Tuning a minibinder against a DUF4145 domain

The starting design is a helical minibinder of 74 residues, modelled lying against the helices of a DUF4145 domain-containing protein from Lactobacillales. All structures and binding effects here are computed, not measured.

Target sequence: LEQIAGVGYRKALEFLIKDYAISKNSEDEDKIKKMVLGKTIENYLNDFPKLQRLAKAATWIGNDETHYVRRHTNKDVHDMDAFIKSAAQFIAADYDADLADQFINGNNFMPTTN

Starting binder: SSERKEAVKEFEKTLFEEAEKAKEGESSADVLKKVVKAVKSPEAKKIAKRALDSSKSGGKGAFFLALFLVEQAQ

The predicted pose of the binder on its target:
């Protein structure tokens, strides 16, 4: 039963991460949709190492078929839920930062203040 | 309110259930359309429709916006 619940969270994580990766790499959309999630995490999240680690941790819990992680780390579906929500918060903040950047650029603020 | 909290839980549960059923190639917007049809309470339908409308205006990334909206409603 708990293993079935973990599978449900894995699909949610997959949508979350793949939607984000596609939003940053639209030319790779078809490739990312068919990619194993672990490869998406490794190949497309390098600019945000903490997000990458959150996604990897959630994937470990979701892939815990032998219950090795649970028995040896005491991490379960509740921890996976928390990691997924943390990843979603990070991605939403990045989206908001992109909107702020568009505002700055669209209003011609002194763009060469470096 | 108690009614809004129950609606948020119905939306979240239905979202995860429909995501699990998704076929290869289905988008997060496709999942959200199914969630709009599947939720029963009027308040859950309003939440689901907001999430779907956000996906249309924001393009890709609808699923992370849906999860964000669920957290904000709590």
């Amino acid at each position: 039963l708990e293993q079935i619940a973990g599978v449900g969270y894995r699909k949610a994580l997959e949508f979350l991460i793949k939607d984000y990766a596609i939003s940053k790499n639209s030319e790779d959309e078809d490739k990312i949709k068919k990619m194993v999630l672990g490869k998406t995490i490794e190949n497309y999240l390098n600019d945000f190492p903490k997000l990458q680690r959150l996604a990897k941790a959630a994937t470990w819990i979701g892939n815990d078929e032998t219950h090795y992680v649970r028995r040896h780390t005491n991490k379960d579906v509740h921890d996976m839920d928390a990691f997924i929500k943390s990843a979603a918060q990070f991605i939403a903040a990045d989206y908001d930062a992109d909107l702020a950047d568009q505002f700055i650029n669209g209003n011609n603020f002194m763009p060469t203040t470096n | 309110s108690s009614e809004r909290k129950e609606a948020v839980k119905e939306f979240e549960k239905t979202l995860f259930e429909e995501a699990e059923k998704a076929k290869e190639g289905e988008s997060s917007a496709d999942v959200l359309k199914k969630v709009v049809k599947a939720v029963k309470s009027p308040e859950a339908k309003k939440i689901a429709k907001r999430a779907l409308d956000s996906s249309k205006s924001g393009g890709k990334g609808a699923f992370f916006l849906a999860l964000f909206l669920v957290e904000q409603a709590q």

The binder's first helix rests F16 against target Y9 and A12. Binder A19, A22, V31 and F63 gather around target F15, while binder S28 hydrogen-bonds to target D19. From the fourth helix, F64, L67 and F68 cover a largely nonpolar patch formed by target L16, A88, I91, A92 and Y95.

Each round mutates the binder and compares it with the reference, the best design so far.

Round 1 makes F68Y in the fourth helix, where phenylalanine leans on target A92. Does this make the association less stable? No, it is predicted to become more stable, and Y68 is carried forward. The ring keeps A92, and the tyrosine now contacts and hydrogen-bonds to target D96. Its hydroxyl probably suits this border between nonpolar and acidic surface.

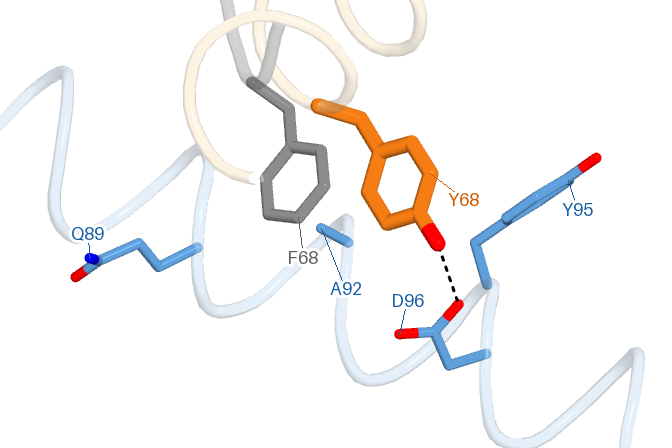
F68Y beside target A92, Y95 and D96, with the old side chain gray, the new one orange and target residues blue. Throughout, dashed lines are the polar contacts of just the one model drawn; the text goes by what most predictions agree on, which may be fewer bonds.

Round 2 combines E17Q in the first helix with G58S in the third, where neither original residue holds a steady target contact. Do they weaken the interaction? No, the modelled interaction tightens, and both stay. The new residues make no lasting contact either, though binder K60 now meets target Y95 and binder F64 meets target D19. The effect may be indirect, and neither mutation can be credited alone.

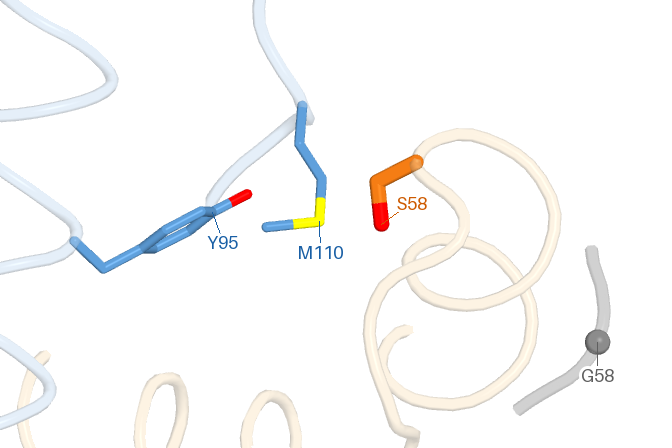
G58S with target Y95 and M110, the old binder laid onto the new pose.

Round 3 tries L65Y and E71Q in the fourth helix. The leucine touches target Y95, and the glutamate touches target Q89 and A92. How would binding shift? It is predicted to weaken, so the reference stands. Binder Y65 finds no steady partner and Q71 keeps only Q89, which suggests that lost packing is the cost.

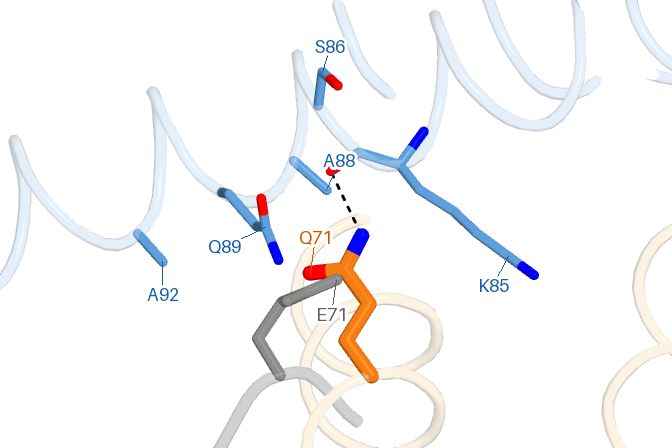
E71Q near target K85, A88, Q89 and A92.

Round 4 makes F64D, replacing a ring that lies against target D19, I91 and Y95. Does the variant bind more or less avidly? Far less avidly, by prediction, and it is dropped. The aspartate touches target L16 and I91 and hydrogen-bonds to the backbone of target Y20, but loses Y95 and sits near the like charge of D19. In this design, the new bond apparently cannot repay the lost ring and the repulsion.

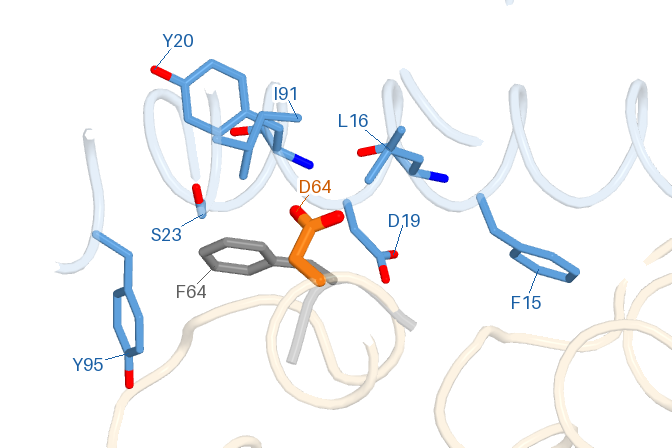
F64D among target L16, D19, Y20, I91 and Y95.

Round 5 pairs E26Y, at a loop position grazing target F15, with V31A, at a second-helix position packed against it. Is binding increased, decreased or unchanged? Decreased, in the prediction, so neither is kept. Binder Y26 still only grazes F15, and A31 still touches it. The contacts explain little, although alanine may fill the space less well.

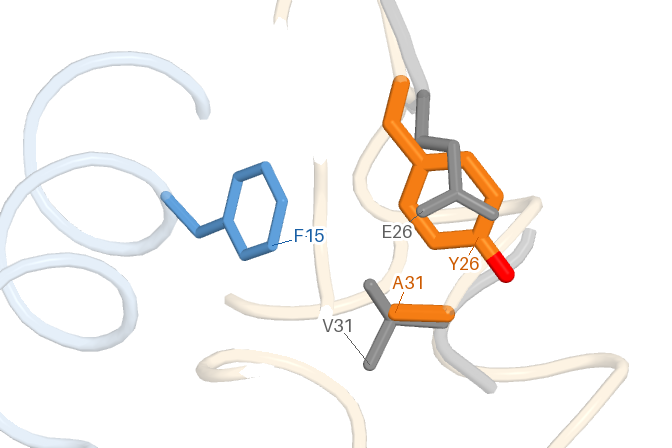
V31A and E26Y around target F15.

Round 6 tests F63Q and Q72Y in the fourth helix. The phenylalanine covers target A12, F15 and L16, while the glutamine brushes target D96. Up, down or flat? Predicted binding goes sharply down, and the pair is discarded. The variant has no reliable placement, so new contacts cannot be read. A polar amide plausibly suits the nonpolar patch poorly, but Y72 may share the blame.

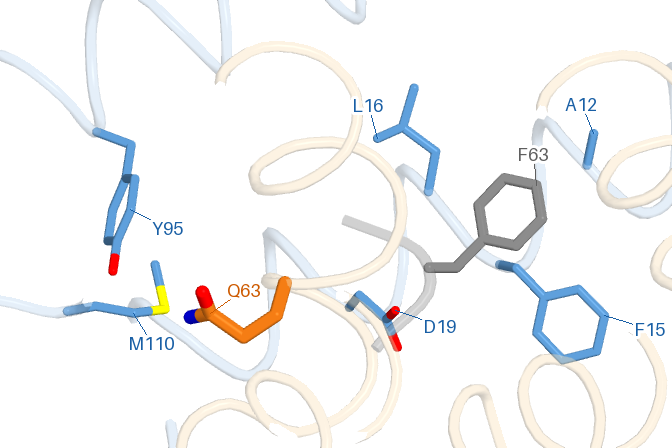
F63Q with target A12, F15 and L16, the variant laid onto the earlier design's pose.

Round 7 brings E20G in the first helix and K60Y in a loop. The glutamate rests on target V7 and G8, the lysine on target S23 and Y95. Is the association less stable? No, its computed stability rises, and this becomes the reference. Binder G20 only skims the surface, but Y60 nestles against target Y20, I91, Y95 and D98, hydrogen-bonding to target K24 and D98. A ring with a polar tip seems well matched to this mixed pocket, though the glycine may also contribute.

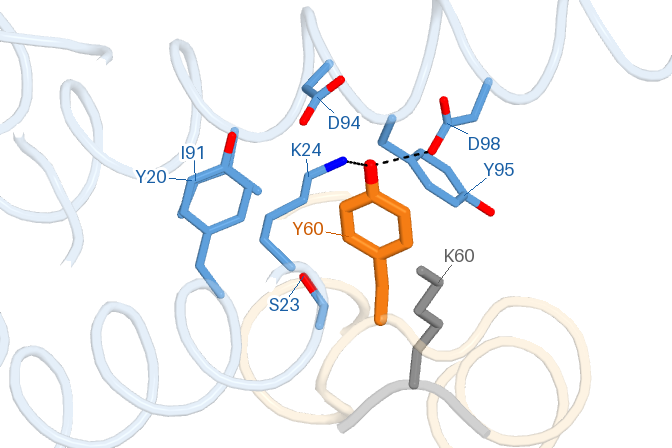
K60Y among target Y20, K24, I91, Y95 and D98.

Round 8 makes F63L and F64W. The first ring sits on target A12 and F15, the second on target L16, I91, A92 and Y95. Does the interaction weaken? Yes, the prediction is weaker, and both are set aside. The binder shifts, moving L63 to target I91 and Y95 and leaving W64 without steady contact. Binder Y60 also loses target Y20 and I91. Shape seems to matter here as well as hydrophobicity.

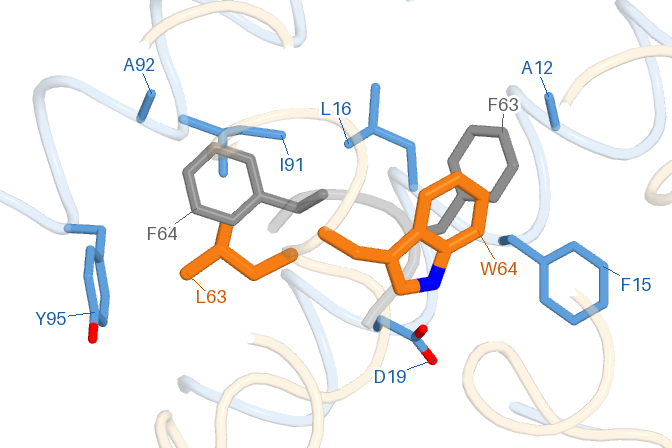
F64W and F63L with target A12, F15, L16, I91 and Y95.

Round 9 tries G61K, at a loop glycine just reaching target D19, with L65M, at the leucine on target Y95. How would binding respond? It is expected to weaken, leaving the reference unchanged. Binder M65 keeps Y95, and K61 gains a salt bridge to target E29 and contacts with target D19, I22 and S23. However, binder Y60 loses its packing against target Y20, I91 and D98, which may outweigh those gains.

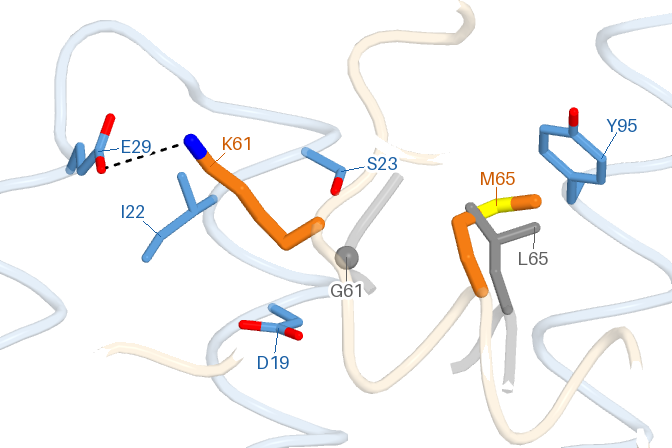
G61K and L65M with target D19, I22, S23, E29 and Y95.

Round 10 makes S28P in the second helix, where serine touches target F15 and hydrogen-bonds to target D19. Is binding more or less avid? The model has it much less avid, so serine stays. Proline keeps F15 but loses the bond, and binder Y60 slips off target I91. With neither a hydroxyl nor a backbone NH, proline cannot donate to D19, a likely reason for the drop.

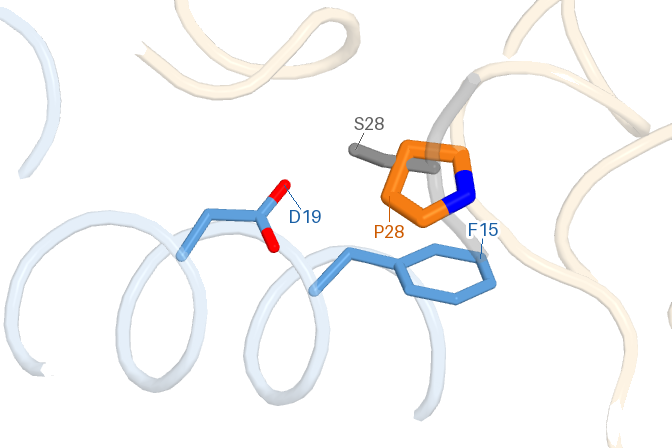
S28P beside target F15 and D19.

Round 11 combines K13R, K46E and E71S, in the first, third and fourth helices. Binder K13 forms a salt bridge with target E2, K46 has no steady partner, and E71 grazes target Q89. Does binding increase, decrease or hold? It is predicted to stay about the same, and the reference is retained. None of the replacements holds a target contact, suggesting that the bridge to E2 adds little.

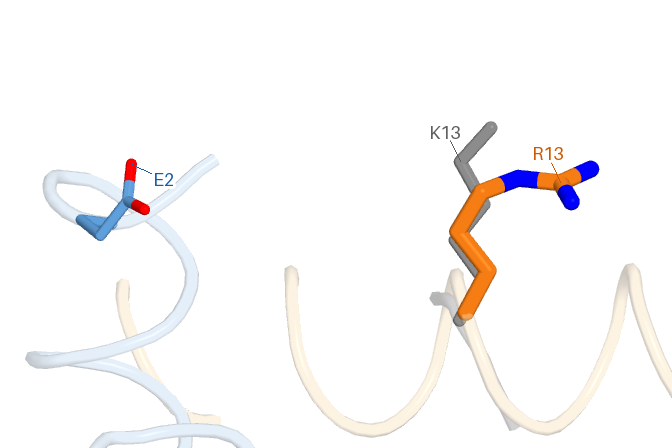
K13R near target E2.

Round 12 pairs Q17Y, at a position with no steady contact, with F64E, at the ring on target L16, I91, A92 and Y95. Up, down or flat? Steeply down, as computed, and neither is adopted. Binder Y17 reaches target L1. Binder E64 leaves the nonpolar patch for target D19 and the backbone of target Y20, while binder Y60 loses its packing on target Y20 and I91. Disturbing both neighboring sites may be the cost.

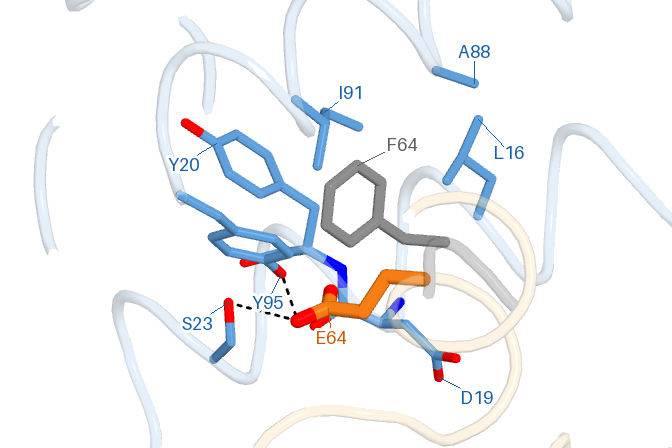
F64E among target L16, D19, Y20, I91 and Y95.

Round 13 tests G20A with V31A. The glycine skims target V7, G8 and K11, and the valine contacts target F15. Does the association become less stable? Yes, modelled stability falls, and both are dropped. Binder A20 touches V7 and A31 keeps F15, but binder F16 loses target I84. Both variants containing V31A fare worse, which points toward valine without isolating its effect.

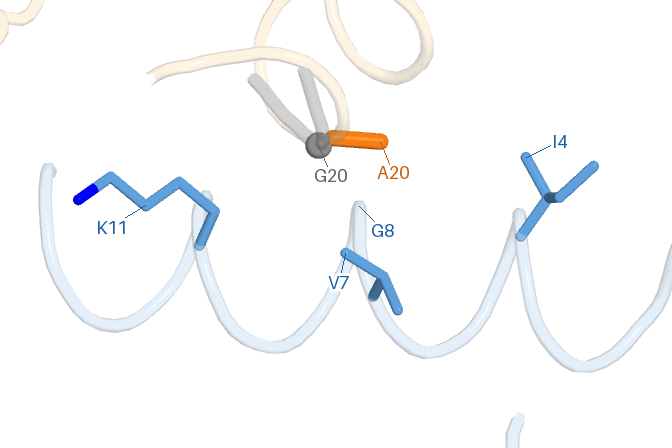
G20A near target V7, G8 and K11.

Round 14 restores two glutamates, Q17E and G20E, and adds L65K. The glutamine has no steady partner, the glycine skims target V7, G8 and K11, and the leucine rests on target Y95. Is the interaction weakened? Yes, greatly so in the prediction, and the reference holds. Binder E17 stays out of contact, E20 meets V7 and G8 and forms a salt bridge with target R10, and K65 trades packing on Y95 for a hydrogen bond. Binder F16 loses target I84 and binder Y60 its packing on target D98, so the polar gains may not cover the lost fit.

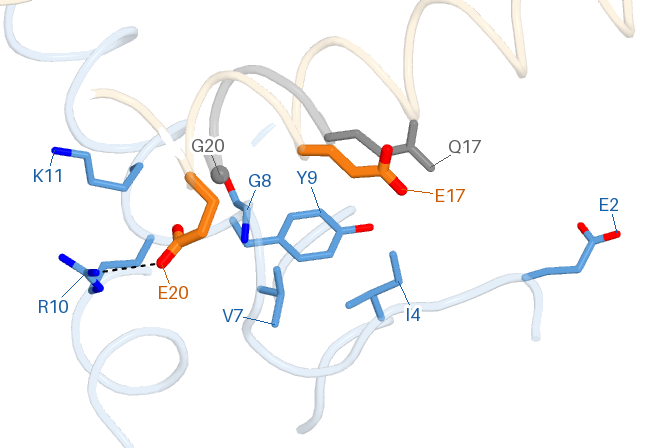
G20E and Q17E with target V7, G8, R10 and K11.

Round 15 makes F63Y and L67I in the fourth helix, where the ring covers target A12 and F15 and the leucine touches target A88. How would binding shift? It is predicted to weaken greatly, so neither is kept. Both replacements retain those contacts and add target L16, yet binder Y60 loses target Y20 and I91. An added hydroxyl or a differently branched side chain may nudge the binder out of position.

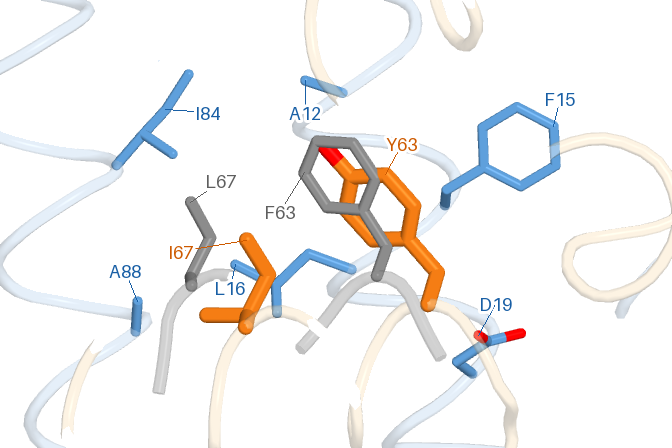
F63Y and L67I with target A12, F15, L16 and A88.

Round 16 combines S54L in the third helix with F64D and Q72K. The serine grazes target Y95, the phenylalanine covers target L16, I91, A92 and Y95, and the glutamine has no steady partner. Is binding more or less avid? More avid, by prediction, and all three are carried forward. Binder L54 still only grazes Y95, K72 forms a salt bridge with target D96, and binder S58 now meets Y95. Binder D64 makes the same contacts as in round 4, including the close approach to target D19. The new bridge and binder Y60, absent then, may compensate, but nothing shows that aspartate itself helps.

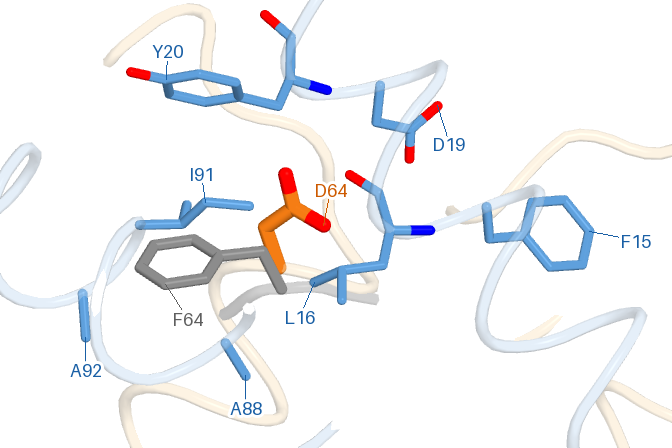
F64D among target L16, D19, Y20, I91 and A92.

The round 16 design is the best overall, with a confidently modelled interface and predicted binding far better than the start. It carries E17Q, E20G, S54L, G58S, K60Y, F64D, Y68 in place of F68, and Q72K.

Final binder: SSERKEAVKEFEKTLFQEAGKAKEGESSADVLKKVVKAVKSPEAKKIAKRALDLSKSSGYGAFDLALYLVEKAQ

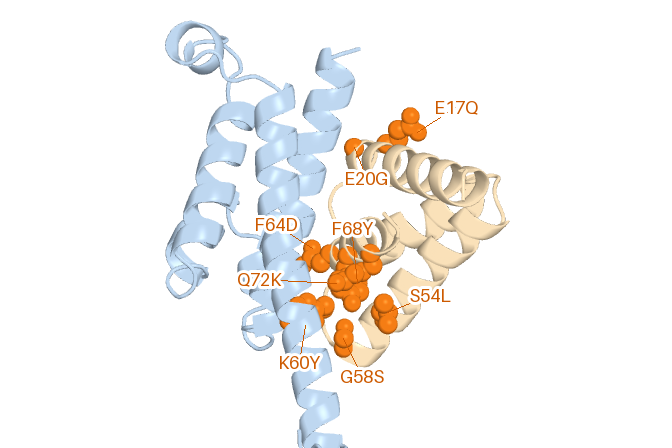
The final complex, with the target pale blue, the binder pale orange and side chains that differ from the start as orange spheres.

The predictions favor nonpolar cover over target Y9, A12, F15 and L16, supplied by binder F16, V31 and F63, with leucines at binder 65 and 67 against target Y95 and A88. They favor a hydrogen-bond donor, serine, at binder 28 facing target D19, and tyrosines at binder 60 and 68, whose rings pack while their hydroxyls can reach target K24, D98 and D96. The best design also has lysine at binder 72 by target D96 and glycine at binder 20. Of these favored residues, only S28 and Y68 are supported by single mutations.

The predictions discourage proline at binder 28, variants that replace F63 or L65, and new contacts that come at the expense of Y60's seat. Position 64 depends on context: an acid there accompanies large predicted losses except in the combination with L54 and K72 on the Y60 design, so it is favored only as part of that set.